Target, a phage head-tail adapter protein from [Ruminococcus] lactaris: MSINRDMKECRLIKEVFTRTTSGVQRRDRKVSGTIQAAIYKKNESKMYGSEVYLQATHTGVTRSRNIKAGDQLESDGVIYLIEDCNPDSRLTNLILKVIENG

Starting design, a 90-residue minibinder: DFDFIENLADYVFYNFFKKLSKKARKKYRNDYINLYFFFLYLMSKAKLSKKKGKKVAKKVYKDAKKYAKKKISLKKFFKLIEKRIKKAQQ

Modelled complex:
Amino acid sequence: MSINRDMKECRLIKEVFTRTTSGVQRRDRKVSGTIQAAIYKKNESKMYGSEVYLQATHTGVTRSRNIKAGDQLESDGVIYLIEDCNPDSRLTNLILKVIENG
Amino acid sequence: DFDFIENLADYVFYNFFKKLSKKARKKYRNDYINLYFFFLYLMSKAKLSKKKGKKVAKKVYKDAKKYAKKKISLKKFFKLIEKRIKKAQQ
Repeated sequence: MSINRDMKECRLIKEVFTRTTSGVQRRDRKVSGTIQAAIYKKNESKMYGSEVYLQATHTGVTRSRNIKAGDQLESDGVIYLIEDCNPDSRLTNLILKVIENG
Repeated sequence: DFDFIENLADYVFYNFFKKLSKKARKKYRNDYINLYFFFLYLMSKAKLSKKKGKKVAKKVYKDAKKYAKKKISLKKFFKLIEKRIKKAQQ
């Protein structure tokens, strides 16, 4: 098992918001850059763990610390929502849900 | 090198996984990856003291040995990980 060799380039998508001249807040998604992440399909049954972990479709890891829950990753036409992450570890643990299959 | 929780996960899963034959590593790779990230995720949320975290890791390592010897099932192993972490939080 080599998590480092499983790393691949993913586009990092972040929410941004702006305010119109009328004061209405707009929310857009923009590619913020790329990160290296290893992404693995979850094979565990839905019997154990927290609700977030149970509902996740994938797990992953990255060295990037510039991510948070709510960000999205794109790889090979698949878009993953970051449901949760631990940005304080050396390898940030990612709990992911597929939201678009290309 | 690793954060405390990641060092515990490596102790329990990666070092044990490395000792498997090439055929066993290929066959069980995904199961070990899922166990590793499940343990890492629950430990990161449990916020245990270093002392309690080490105690949990030692117990889970013994479970991993039983799993590798087929004395417990994969399902039982997931249950034990969750049980030991929840007990340590109390």

The site spans several target strands and their neighbouring loops. The binder's helix 2 lies across target Tyr40, Val61 and Ile95, with polar contacts to target Asn43 and Asp84. Helix 4 meets target Met47 to Gly49, while the binder's N-terminal loop and helix 1 reach target Arg90, Leu91 and Met1. All structures and binding changes here are computed predictions, not lab measurements. Each mutant is built on and compared with the working design, meaning the best so far.

## Mutant 1

Changing binder aspartate 1 to glutamine, aspartate 3 to leucine and tyrosine 41 to glycine is predicted to diminish binding. The aspartates only graze the target, but Tyr41 on helix 2 hydrogen-bonds to target Ser50 and Asp84 and rests against Tyr53 and Ile95. Losing that side chain is the likeliest cause, though the mutant cannot be placed reliably on the target.

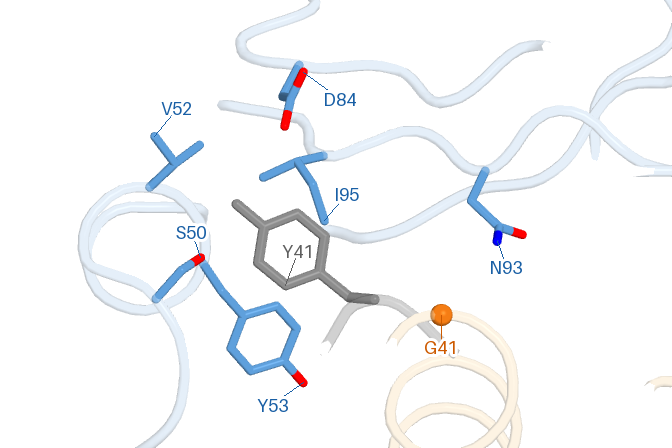
Tyrosine 41 to glycine, with the old side chain in gray, the new residue in orange, and target residues including Tyr53, Asp84 and Ile95 in blue. Only one of the repeated predictions is pictured each time, with dashes for its possible hydrogen bonds; a bond that most other predictions lack is treated as absent in the text.

## Mutant 2

With glutamate 6 to glutamine, phenylalanine 38 to leucine and leucine 40 to phenylalanine, predicted affinity falls. Originally, Glu6 touches target Leu91, Leu40 brushes target Asn93, and Phe38 nestles against target Tyr48, Gly49 and Tyr53. Leucine may fill that aromatic corner less well, but there is no dependable model of the complex to check.

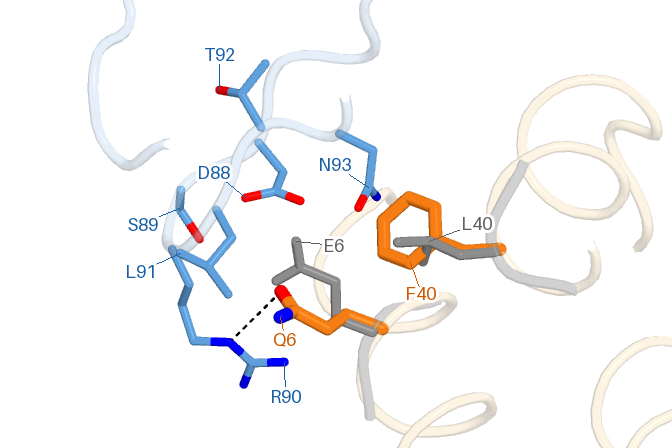
Glutamate 6 to glutamine and leucine 40 to phenylalanine, beside target Asp88 to Asn93.

## Mutant 3

Phenylalanine 37 to leucine, phenylalanine 38 to arginine and glutamate 82 to leucine are together expected to reduce affinity. Phe37 covers target Tyr40 and Thr59 to Val61, while Phe38 and helix 4's Glu82 both engage target Tyr48 and Gly49. The new binding mode is uncertain, but losing both rings and Glu82's hydrogen bond to the target backbone is plausibly costly.

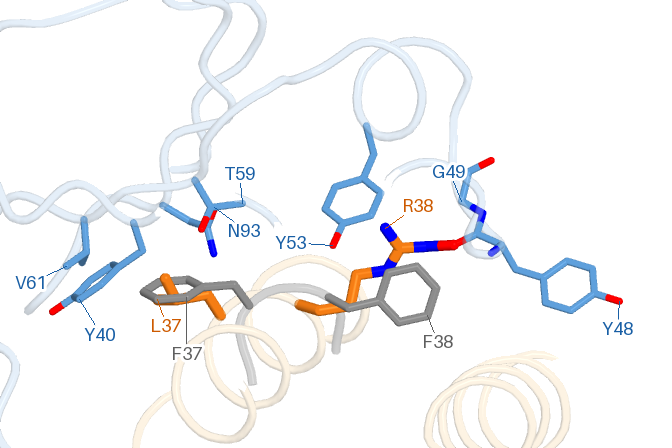
Phenylalanine 37 to leucine and phenylalanine 38 to arginine, near target Tyr40, Tyr48, Tyr53 and Val61.

## Mutant 4

Predicted binding is weaker with isoleucine 33 to histidine and phenylalanine 38 to leucine. Ile33 offers target Met1 and Tyr40 a nonpolar surface that histidine may mimic poorly. As in mutant 2, Leu38 accompanies an unresolved complex, which suggests the ring matters without proving it.

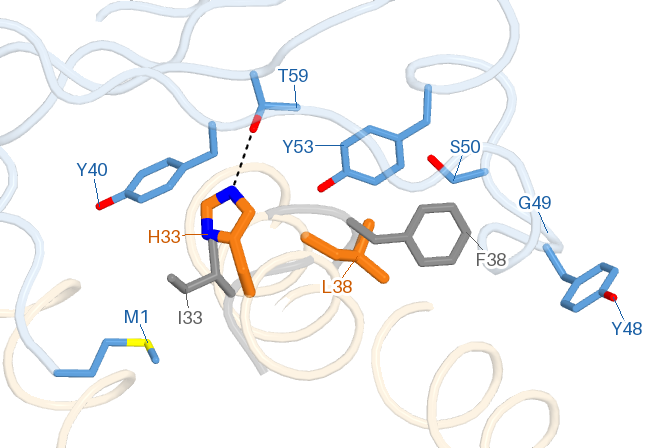
Isoleucine 33 to histidine and phenylalanine 38 to leucine, with target Met1, Tyr40, Tyr48 and Tyr53.

## Mutant 5

Pairing arginine 29 to leucine with aspartate 31 to serine is predicted to be deleterious. Early in helix 2, Arg29 forms a salt bridge with target Asp6, and Asp31 hydrogen-bonds to target Asn43. No convincing complex emerges, perhaps because leucine lacks the charge and serine the reach.

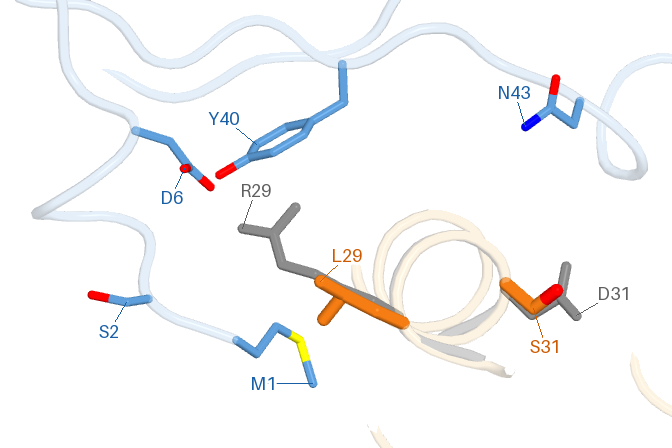
Arginine 29 to leucine and aspartate 31 to serine, near target Asp6 and Asn43.

## Mutant 6

With glutamate 6 to aspartate, serine 44 to lysine and lysine 75 to aspartate, predicted affinity rises sharply. This becomes the working design.

Where Glu6 simply leans on target Leu91, the shorter binder Asp6 hydrogen-bonds to that residue's backbone and to target Ser89, and pairs with the positive charge of target Arg90. Lys44 keeps serine's contact with target Asn86 and reaches further, bonding to target Ser89, Asn93 and the Leu91 backbone. Binder Asn7 and Asp10 also engage target Arg90, and Phe2 meets target Asp88.

Position 75 largely gives up its contact with target Met47 and Tyr48, so the gain probably comes from helices 1 and 2 gripping the same target loop.

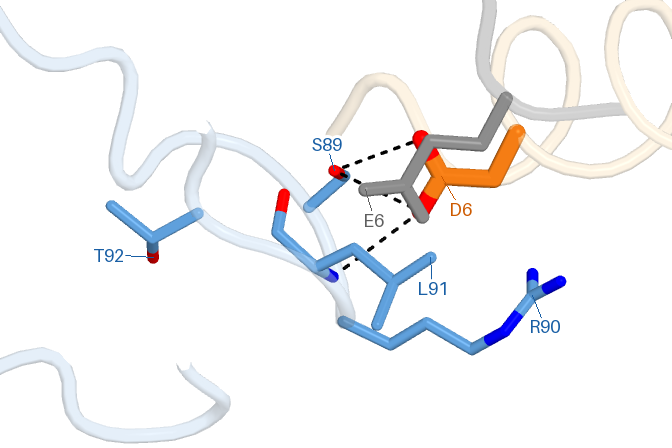
Glutamate 6 to aspartate, beside target Ser89, Arg90 and Leu91.

## Mutant 7

Aspartate 1 to glutamate plus aspartate 6 to proline is predicted to diminish binding. Position 1 contributes little contact either way. Pro6 touches target Asp88 but cannot reproduce aspartate's polar bonds, and binder Asp3 and Asn7 let go of target Arg90. A new salt bridge from Lys44 to target Asp88 apparently does not compensate.

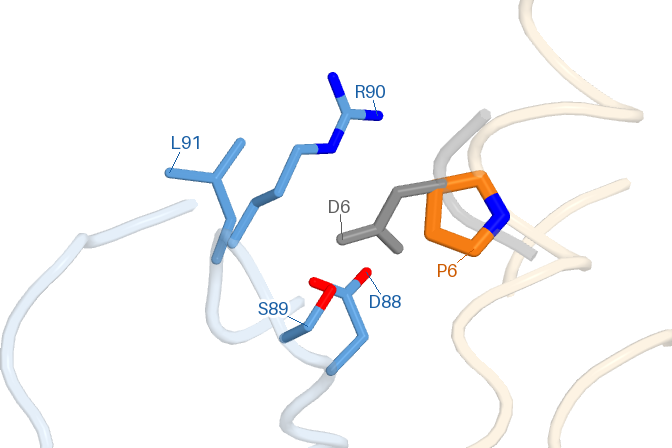
Aspartate 6 to proline, alongside target Asp88 to Leu91.

## Mutant 8

Predicted binding is much weaker after phenylalanine 2 to proline, aspartate 3 to glutamine and arginine 29 to valine. Pro2 loses the backbone hydrogen bond with target Asp88, Gln3 the bond to target Arg90's backbone, and Val29 the salt bridge to target Asp6. Lys44 also releases target Asn93. Any of these losses could contribute.

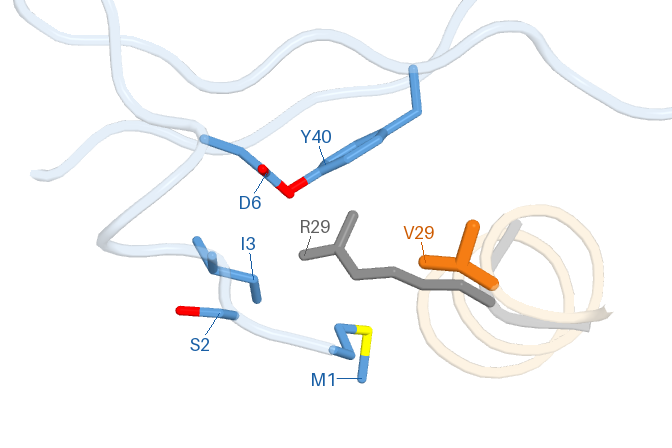
Arginine 29 to valine, near target Met1, Ile3 and Asp6.

## Mutant 9

Asparagine 34 to arginine with tyrosine 41 to glutamate is expected to reduce affinity greatly. Asn34 hydrogen-bonds to the backbone of target Lys41 and Asn43, where arginine may be too long. Glu41 would replace an aromatic hydrogen-bond donor with a negative charge beside target Asp84. Both explanations are inferences, since the mutant's placement is unreliable.

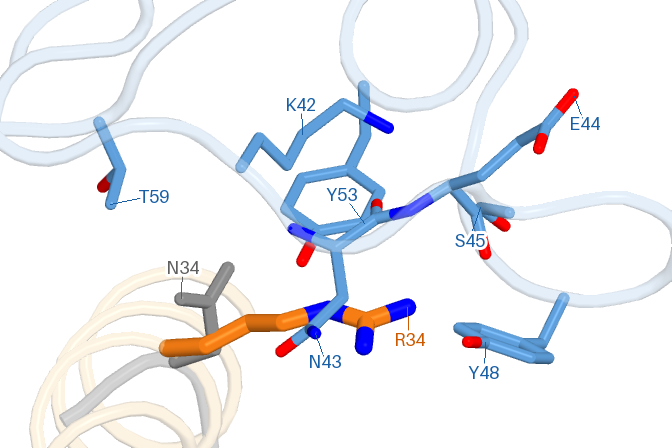
Asparagine 34 to arginine, overlaid on the earlier design's pose, with target Lys42, Asn43 and Thr59.

## Mutant 10

Combining aspartate 1 to serine, tyrosine 41 to glutamine and aspartate 75 to leucine makes predicted affinity fall steeply. The complex is again poorly defined. Both aspartates make only glancing contact, so suspicion falls on position 41: glutamine can donate a hydrogen bond but has no ring to lay against target Tyr53 and Ile95.

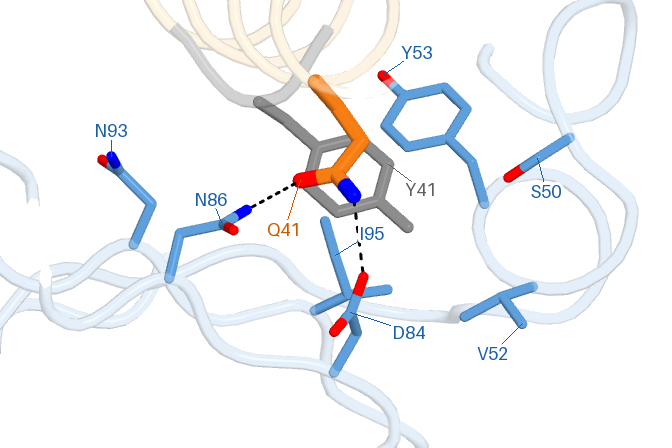
Tyrosine 41 to glutamine, among target Tyr53, Asp84 and Ile95.

## Mutant 11

Isoleucine 33 to valine, tyrosine 41 to arginine and aspartate 75 to serine are predicted to be strongly deleterious together. Arginine could in principle pair with target Asp84, yet no trustworthy complex results, again suggesting a need for tyrosine's flat ring. The smaller Val33 may also lose packing against target Met1 and Tyr40.

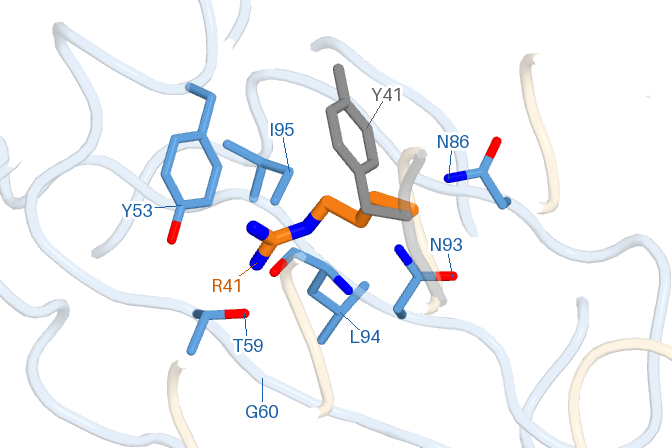
Tyrosine 41 to arginine, overlaid on the earlier design's pose, with target Tyr53, Asn93 and Ile95.

## Mutant 12

Arginine 29 to tryptophan, aspartate 31 to asparagine and aspartate 75 to phenylalanine give far weaker predicted binding. Trp29 spreads over target Met1 to Ile3 but trades the salt bridge with target Asp6 for a hydrogen bond. Asn31 still bonds to target Asn43, and Phe75 only skims target Glu44.

Meanwhile, binder Phe17 and Ile33 lose target Met1, and binder Asp6 loses its salt bridge to target Arg90. The added bulk may displace better interactions than it creates.

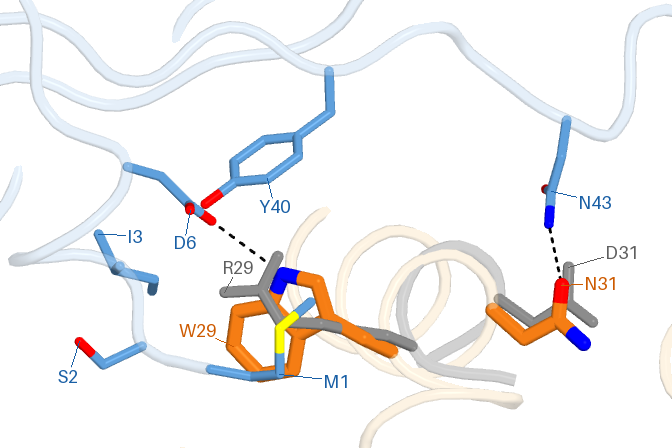
Arginine 29 to tryptophan and aspartate 31 to asparagine, with target Met1, Ile3, Asp6 and Asn43.

## Mutant 13

Phenylalanine 17 to tyrosine plus leucine 40 to methionine is predicted to boost binding, and both mutations join the working design. Either ring at position 17 rests on target Met1. Leu40 scarcely reaches target Asn93, whereas the longer, flexible Met40 settles against both Asn93 and Leu91 on the target. That closer fit is the likelier explanation, although neither mutation is tested alone.

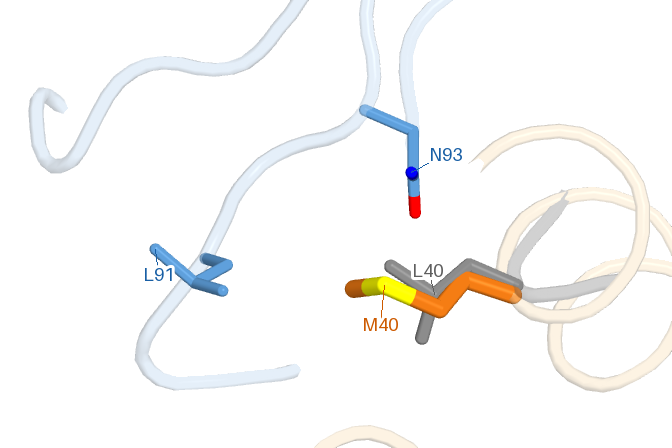
Leucine 40 to methionine, beside target Leu91 and Asn93.

## Mutant 14

With aspartate 6 to glutamate and lysine 44 to serine, predicted affinity falls sharply. These reversions keep simple contacts with target Leu91 and Asn86 but lose the hydrogen bonds to target Ser89, Asn93 and the Leu91 backbone. Binder Asp10's salt bridge to target Arg90 goes too. Because Asp75 remains, this supports crediting mutant 6's gain to Asp6, Lys44 or both.

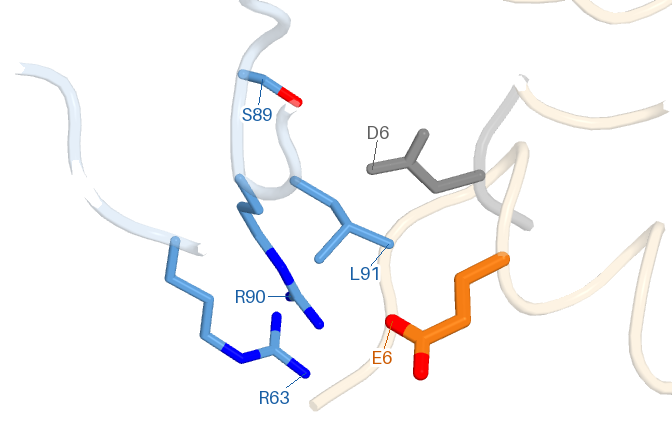
Aspartate 6 to glutamate, near target Ser89, Arg90 and Leu91.

## Mutant 15

Aspartate 31 to serine, asparagine 34 to leucine and aspartate 75 to alanine are expected to reduce affinity substantially. Asp31 and Asn34 both bond to target Asn43, and Asn34 also holds the target Lys41 backbone. The mutant has no well-defined placement, but leucine's side chain cannot hydrogen-bond and may leave those polar groups unsatisfied.

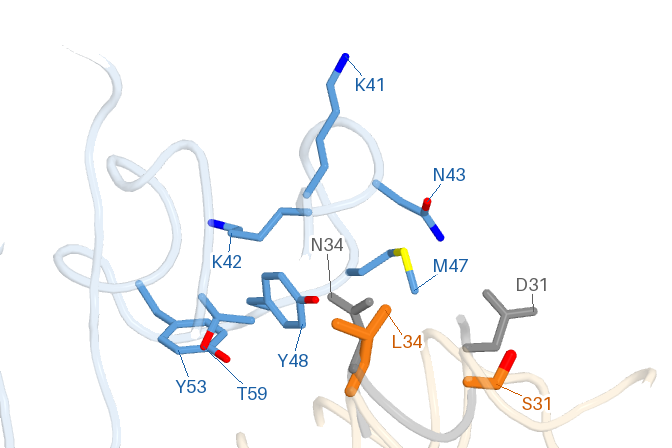
Asparagine 34 to leucine and aspartate 31 to serine, beside target Lys41, Lys42 and Asn43.

## Mutant 16

Phenylalanine 2 to leucine with tyrosine 14 to glutamate is expected to enhance affinity, and both are carried forward. Leu2 preserves the packing and backbone hydrogen bond with target Asp88, so a ring seems unnecessary there. Glu14 keeps tyrosine's contact with target Met1 and adds a hydrogen bond to its backbone, a plausible but unisolated source of the gain. Binder Asp3 also picks up target Ser89, while binder Asp6 stops leaning on target Arg90.

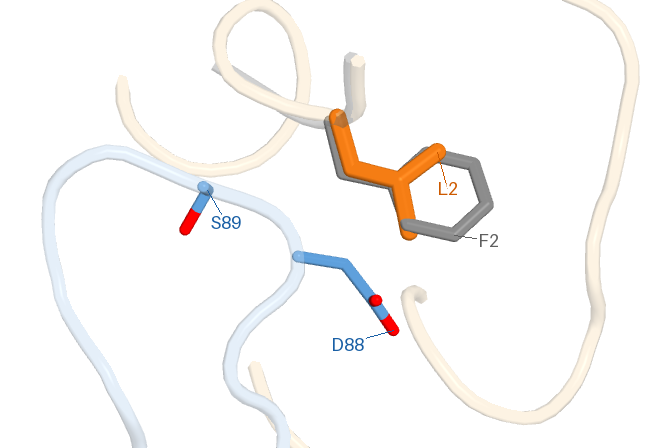
Phenylalanine 2 to leucine, next to target Asp88 and Ser89.

## Mutant 17

Asparagine 34 to histidine with tyrosine 36 to alanine is predicted to be roughly neutral, so the working design stays. His34 retains the bond to target Lys41's backbone and exchanges the one to target Asn43 for one to Thr59. Ala36 nearly loses target Met1, which binder Tyr32 now touches. Asp31 and Met40 lose contacts with target Asn43 and Leu91, respectively, and the gains and losses appear to balance.

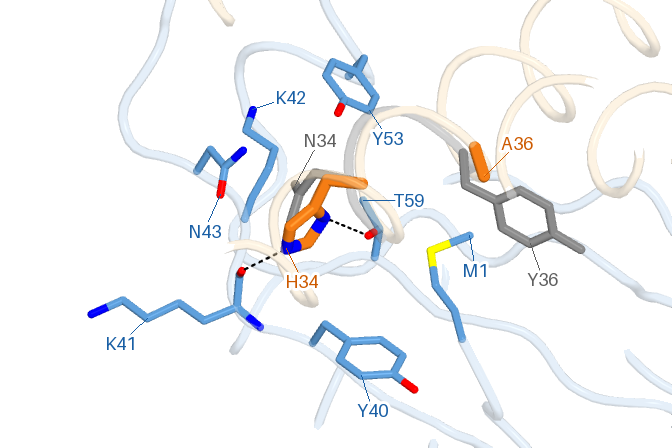
Asparagine 34 to histidine and tyrosine 36 to alanine, with target Met1, Lys41, Asn43 and Thr59.

## The resulting design

The best design is mutant 16, with far stronger predicted binding than the start: DLDFIDNLADYVFENFYKKLSKKARKKYRNDYINLYFFFMYLMKKAKLSKKKGKKVAKKVYKDAKKYAKKKISLDKFFKLIEKRIKKAQQ

It carries Leu2, Asp6, Glu14, Tyr17, Met40, Lys44 and Asp75.

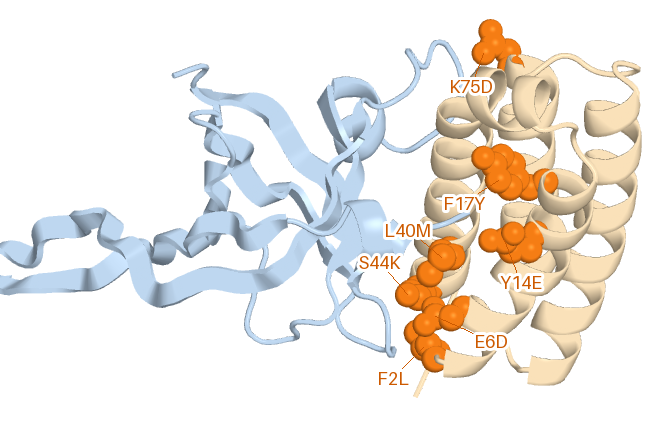
The final complex, with the target pale blue, the binder pale orange, and side chains that differ from the start as orange spheres.

The predictions favor an aromatic centre on binder helix 2: Phe37 over target Tyr40 and Val61, Phe38 against target Tyr48 and Tyr53, and Tyr41 on target Ile95, with a hydrogen bond to target Asp84. Binder Phe78, Lys79 and Glu82 flank this centre at target Tyr48.

Around it, they favor polar side chains with suitable reach. Binder Asp6 and Lys44 hold the target's Ser89 to Leu91 loop, with Met40 adding nonpolar contact. Binder Glu14 and Arg29 engage the target's N-terminal region, and binder position 34 suits a compact hydrogen-bonding residue, either asparagine or apparently histidine.

Since mutations come in groups, individual warnings are tentative. Still, the predictions argue against replacing the central aromatics, removing Arg29's charge, putting leucine or arginine at binder position 34 or proline at 6, and reverting the Asp6 and Lys44 pair.